# Designing a minibinder against an Actinomycetota response regulatory domain

The target is a response regulatory domain-containing protein from Actinomycetota.

Target sequence: MGAMSDVVKHESGDVSVRKARILLYSDDRNVREKVRFAVGPTTHGQPIEWTETATHAAVTERLDNGTFDLVILDGEAAKVGGMAVARQMKHELYACPPILLLVGRPGDAWLATWSEADAAVSHPLDPFVVRDAVDSFFAPATA

Starting minibinder: NLSEKEKEEYVEKLLDEDWDKFKEGLKSYDSLEDFFEFIEKYAEDYLEILVKDPKDLEEIKEIFKKEFKKRIEKYLKSQ

The two are predicted to dock like this:
Amino acid sequence: MGAMSDVVKHESGDVSVRKARILLYSDDRNVREKVRFAVGPTTHGQPIEWTETATHAAVTERLDNGTFDLVILDGEAAKVGGMAVARQMKHELYACPPILLLVGRPGDAWLATWSEADAAVSHPLDPFVVRDAVDSFFAPATA
Amino acid sequence: NLSEKEKEEYVEKLLDEDWDKFKEGLKSYDSLEDFFEFIEKYAEDYLEILVKDPKDLEEIKEIFKKEFKKRIEKYLKSQ
């Protein structure tokens, strides 16, 4: 009879496909939409559960109340830029999730390293570059 | 409510924590003016995370800008 694990899809959410949980921060709605469109509904076939935030306070609240497989921060966010948020996360969180920064120009690459972010993509956002960067944080399904 | 001395000590602590990284960042910019503008914007954002009292925040931002510029100029003069 079927194993308890992979063959019983309707008994438990754990047997189905676990969602990739991604926290996305930008005060600019258009940036958030561009990122979601670029990445689409899945990464390596894994469904994505997006959590969008427009303020630093919301980022903090979501990190306090949940776990994420990736955090995407807009370094160009107007009130509190994603670089400062990344530094706060790396300094304050015991098990900081991976961070993808959206940076403003090529000269800012050292700041992504300085903030200890795990990867960076430059504005203006190229959808293929954004998708590839996000995919790099998730393993392809093993055959 | 922080005294002026306490605000200065707070700024010096922040500068000390990141000093090696600020020196490395100097290598990435074409001009001191661009470097100062970038670091000041970043620091203002980070200070906004750290400092809750709006009056203290504005005073600490001004102290940071002044002391950071002074440290960098002194460092460059010693090279």

All structures and effects here come from computer prediction, and no binding was measured.

## The two contacting helices

What is the expected effect of the binder changes Asp18Trp + Ser28Leu + Ile49Ser?

They are expected to diminish binding. In the first helix, Asp18 had formed a salt bridge with target Arg87, and Ser28 had touched target Trp110. In the second, Ile49 had rested against target His56, Val80, Ala84 and Gln88. The mutant docks differently, with Trp18 by target Pro127 and Phe128 and Ser49 by Pro124. The starting design remains the parent.

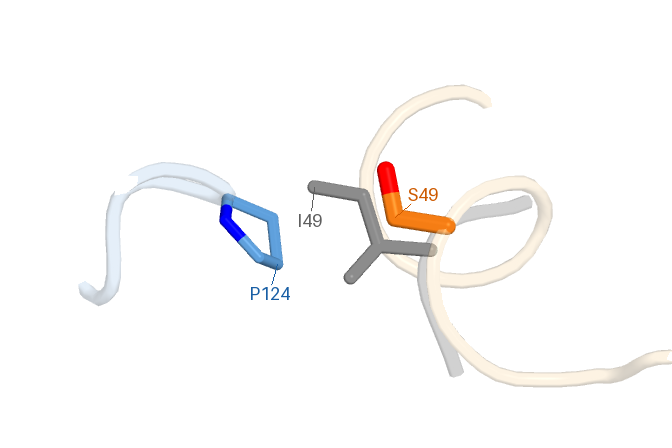
Ile49Ser near target Pro124, with the old binder overlaid on the new pose (old side chain gray, new orange, target blue). Only one of the repeated predictions is pictured each time, with dashes for its possible hydrogen bonds; the text follows the consensus of the predictions, so the two can differ.

How does predicted affinity respond to Phe38Lys + Tyr42His + Ala43Leu?

It rises, and this mutant becomes the parent. Position 38 trades hydrophobic contacts for a salt bridge with target Asp108. The smaller His42 lies against target Met83 and Leu111, while Leu43 reaches target Trp114. Binder Tyr29 also gains hydrogen bonds to target Asp108 and Trp110. No single change can be credited.

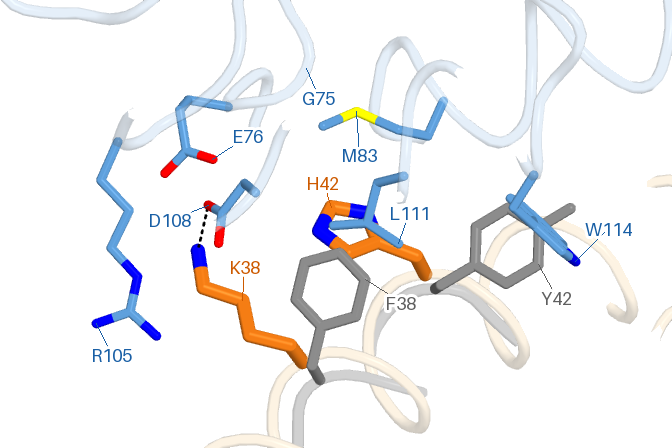
Tyr42His and Phe38Lys with target Met83, Asp108, Leu111 and Trp114.

If we introduced Ser28Gln + Leu43Pro, should we expect improvement?

No, expect a steep decline. Ser28 had touched target Gly107, and Leu43 target Trp114, but the mutant cannot be placed reliably. Proline lacks a backbone NH and may disrupt the second helix.

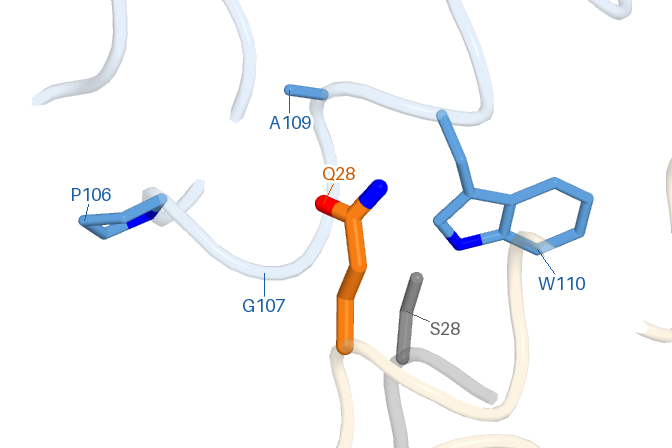
Ser28Gln with target Pro106, Gly107, Ala109 and Trp110.

## Along the second helix

What should Asp34His + His42Gln + Asp45Glu do to binding?

They are expected to diminish it greatly. His34 gains a hydrogen bond to target Arg105, and Gln42 adds target Trp114 to its neighbors. Glu45 keeps the bond to target Gly81's backbone but leaves Val80. These modest shifts do not explain so large a loss.

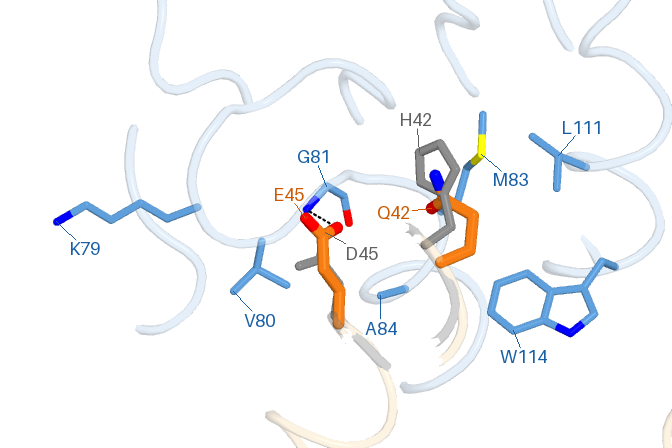
His42Gln and Asp45Glu with target Val80, Gly81, Met83, Leu111 and Trp114.

What happens to predicted affinity with Tyr46His + Ile49Val?

It falls sharply. Position 46 loses target Ala84 and Gln88, keeping Arg87 and Trp114, while position 49 loses target Val80 and Ala84. Both side chains shrink, probably leaving the surface around Ala84 poorly covered.

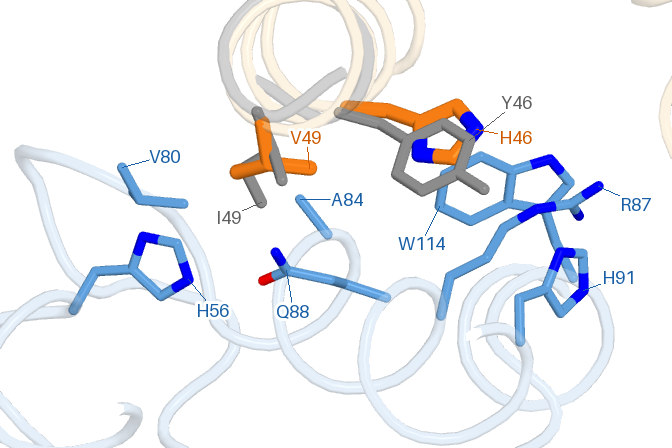
Ile49Val and Tyr46His with target Val80, Ala84, Arg87 and Gln88.

## Around target Trp110, Trp114 and Arg87

Should we expect Asp18Asn + Phe22Trp + Phe35Ile to improve the binder?

No, expect a large decline. Neutral Asn18 offers target Arg87 a hydrogen bond in place of a salt bridge. Positions 22 and 35 both lose target Trp110, although Trp22 retains target Trp114. Lost charge pairing and lost aromatic contact may both contribute.

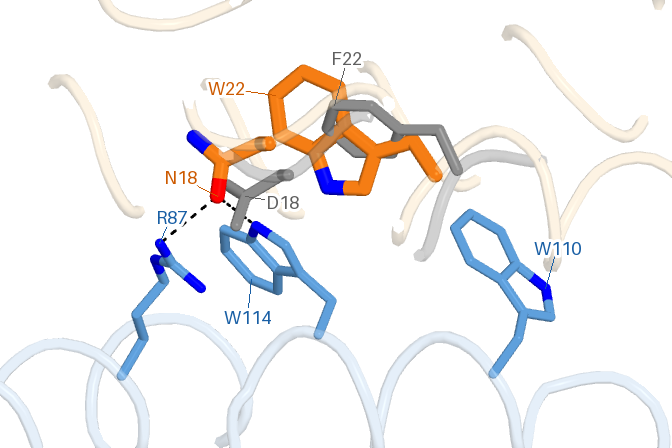
Asp18Asn and Phe22Trp with target Arg87, Trp110 and Trp114.

What is the expected effect of Leu14Val + Phe22Ile + Tyr46Ser?

Binding is expected to weaken greatly. Position 14 has no lasting target contact either way. Ile22 loses both target tryptophans, and little Ser46 only grazes the surface that tyrosine covered. Removing two rings likely leaves gaps.

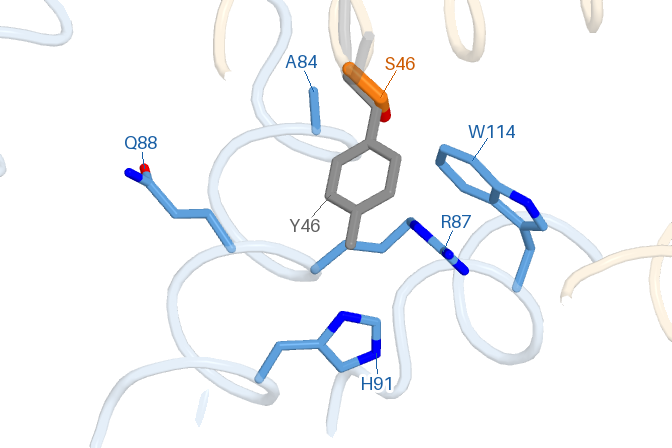
Tyr46Ser with target Ala84, Arg87, Gln88 and Trp114.

How does predicted affinity respond to Gly25Val + His42Tyr + Asp45Val?

It drops steeply, and no dependable docking emerges. Gly25 had brushed target Trp110, His42 had met target Met83 and Leu111, and Asp45 had bonded to target Gly81. Valine might crowd position 25, and its side chain cannot hydrogen-bond at 45, but the cause is uncertain.

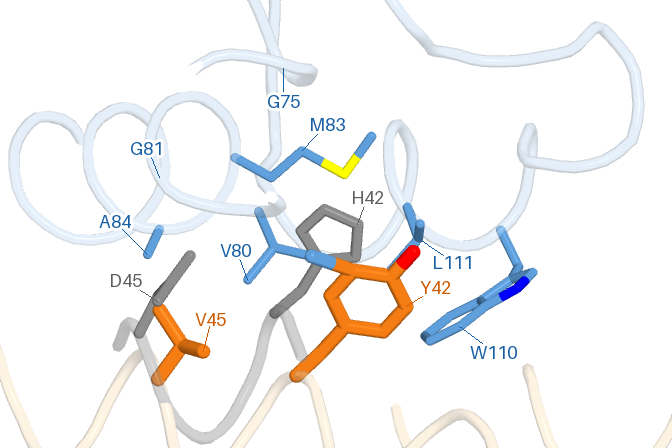
His42Tyr and Asp45Val with target Val80, Gly81, Met83 and Leu111.

Would Ser28Ala + Lys38Ala + Tyr46Phe be expected to help?

No, expect a decline. Position 28 shifts from target Gly107 to Trp110, and Ala38 forfeits the salt bridge to target Asp108. Phe46 loses target Gln88 but keeps its other neighbors, so the ring seems to supply much of tyrosine's contact.

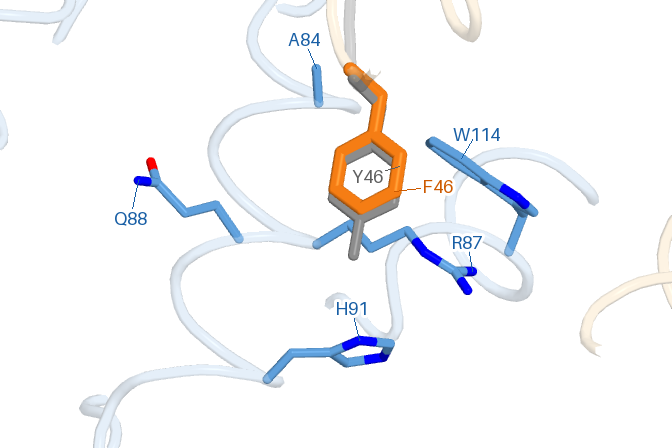
Tyr46Phe with target Ala84, Arg87, Gln88 and Trp114.

What should Phe22Tyr + Phe36Tyr do to binding?

They are expected to enhance it, and both are carried forward. Tyr22 stays against both target tryptophans and adds a hydrogen bond to Trp114. Position 36 has no stable target contact with either residue. Elsewhere, binder His42 reaches target Trp114 as Leu43 leaves it, and binder Tyr46 bonds to target His91.

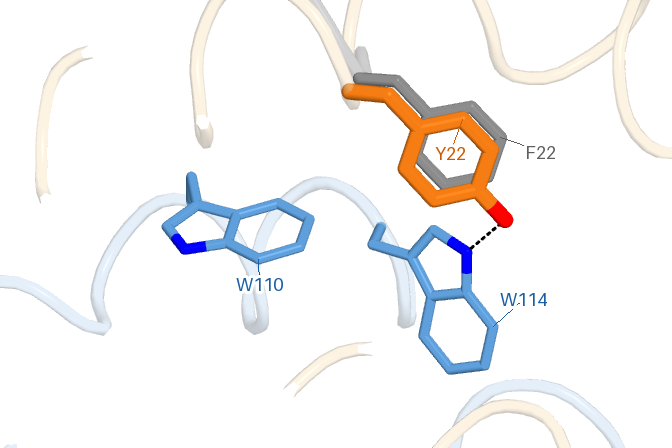
Phe22Tyr with target Trp110 and Trp114.

What happens to predicted affinity with Asp18Met + Gly25Trp + His42Leu?

It falls sharply. Met18 cannot pair with target Arg87, although binder Glu17 now does, and Leu42 loses target Leu111. Trp25 reaches target Trp110 and Leu111, but binder Tyr22 loses Trp110 and its bond to Trp114. The bulky newcomer may displace existing contacts.

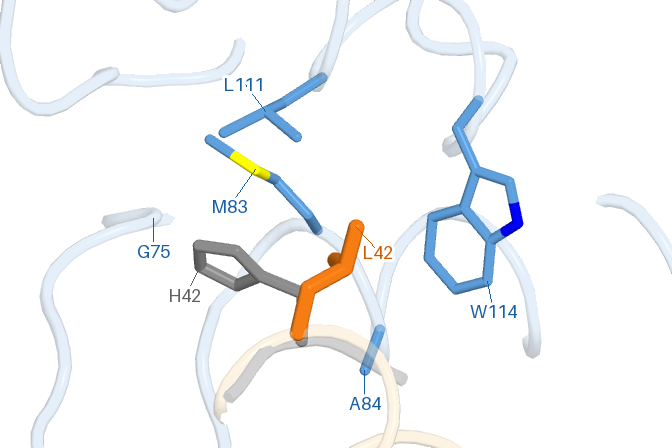
His42Leu with target Met83, Leu111 and Trp114.

If we introduced Tyr22Phe + Asp45Glu, should we expect improvement?

No, expect no meaningful difference, so the parent stays. Phe22 keeps both target tryptophans without the hydrogen bond, and Glu45 preserves aspartate's contacts with target Val80 and Gly81. Unless the changes offset each other, the ring at 22 matters more than its hydroxyl.

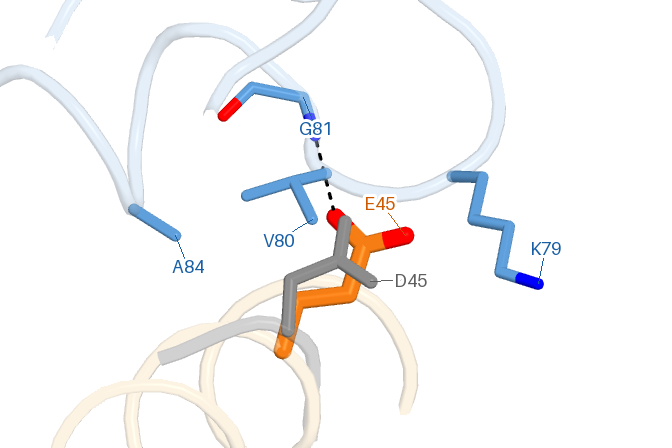
Asp45Glu with target Lys79, Val80, Gly81 and Ala84.

## Charges and their hydrophobic neighbors

What is the expected effect of Asp18Arg + Tyr22Ala + Phe35Met?

Binding is expected to diminish greatly. Arg18 puts a positive charge beside target Arg87, where a salt bridge had been. Ala22 scarcely reaches target Trp110, and Met35 loses it. New salt bridges to target Arg105 and Glu76 apparently cannot compensate.

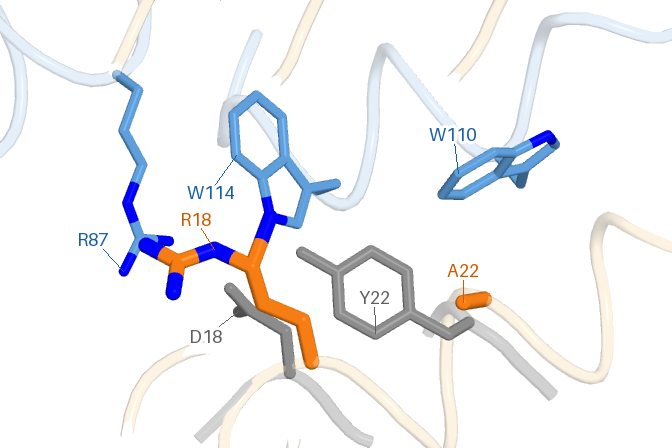
Asp18Arg and Tyr22Ala with target Arg87, Trp110 and Trp114.

How does predicted affinity respond to Lys21Pro + Asp45Glu + Tyr46Lys?

It plunges. Pro21 still touches target Thr113 and Trp114 and removes a positive charge near Arg87, but may distort the first helix. Glu45 adds contact with target Lys79. Lys46 abandons target Ala84, Gln88 and His91 and probably repels Arg87.

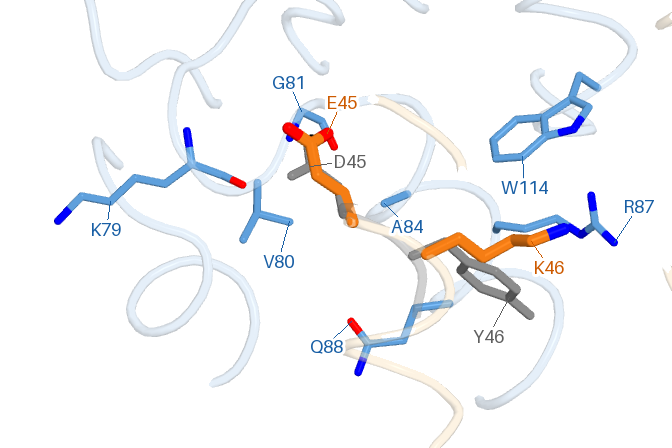
Tyr46Lys and Asp45Glu with target Lys79, Val80, Ala84, Arg87 and Gln88.

Should we expect Asp34Glu + Ile39Val + Asp45Glu to improve the binder?

Yes, improvement is expected, and this mutant becomes the parent. The longer Glu34 forms a salt bridge with target Arg105, where aspartate had no consistent contact. Val39 retains target Trp110, Glu45 retains target Val80 and Gly81, and binder Leu43 regains target Trp114. The new bridge is a plausible contributor, though it is never tested alone.

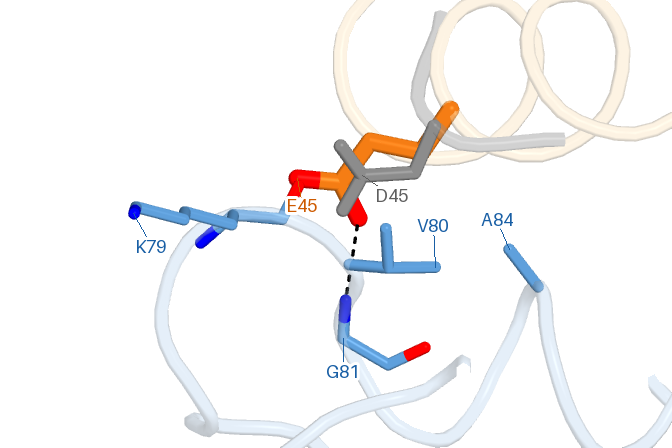
Asp45Glu with target Lys79, Val80, Gly81 and Ala84.

What should Asp18Ile + Glu24Tyr + His42Tyr do to binding?

They are expected to weaken it greatly. Ile18 touches both target tryptophans but gives up the bridge to Arg87, which binder Glu17 takes over. Position 24 loses target Trp110. Tyr42 bonds to target Glu76 but leaves Trp114, as does binder Lys21. Disturbed packing around Trp114 may add to the cost.

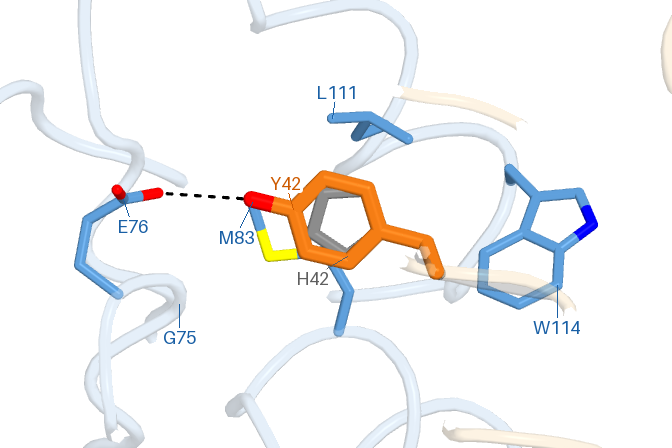
His42Tyr with target Glu76, Met83, Leu111 and Trp114.

What happens to predicted affinity with Asp18Tyr + His42Leu + Leu50Ser?

It falls steeply. Tyr18 exchanges its salt bridge and target Trp114 contact for hydrogen bonds to target His91 and Glu116. Leu42 again loses target Leu111, and Ser50 gives up a faint contact with target Glu92. The new bonds seem unable to offset these losses.

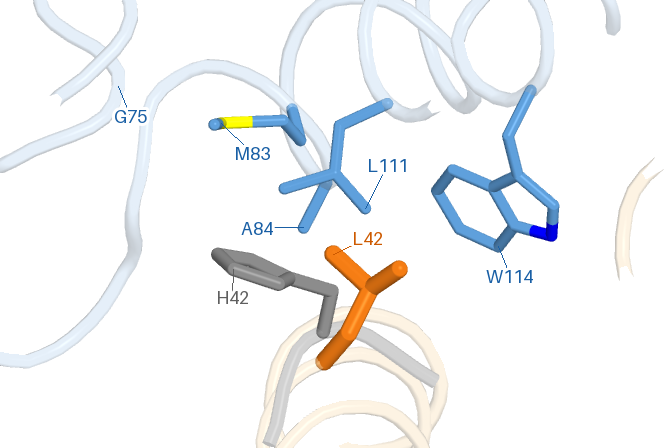
His42Leu with target Met83, Leu111 and Trp114.

## What this target wants

The best design carries Phe22Tyr + Asp34Glu + Phe36Tyr + Phe38Lys + Ile39Val + Tyr42His + Ala43Leu + Asp45Glu. It has a confidently modelled interface and is predicted to bind far better than the start.

Final sequence: NLSEKEKEEYVEKLLDEDWDKYKEGLKSYDSLEEFYEKVEKHLEEYLEILVKDPKDLEEIKEIFKKEFKKRIEKYLKSQ

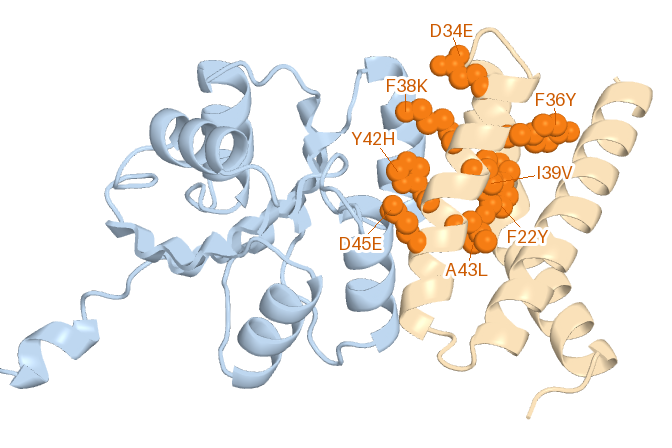
The final complex, with the target pale blue, the binder pale orange and side chains that differ from the start as orange spheres.

Every mutant combines changes, so preferences at single positions are inferences. The predictions favor hydrophobic cover for target Trp110 and Trp114, supplied by tyrosine or phenylalanine at binder position 22, together with Tyr29, Phe35, Val39 and Leu43. They favor binder His42 against target Met83 and Leu111, and binder Tyr46 and Ile49 over the surface around target Ala84 and Gln88.

Around this core, they favor matched charges: binder Asp18 with target Arg87, binder Glu34 with target Arg105, and binder Lys38 with target Asp108. Either aspartate or glutamate at binder position 45 can bond to the backbone of target Gly81.

The predictions argue against replacing binder Asp18 or His42, shrinking positions 46 or 49, and removing the rings at 22 or 35. They also disfavor bulk at binder position 25, proline within the helices, and new positive charges beside target Arg87.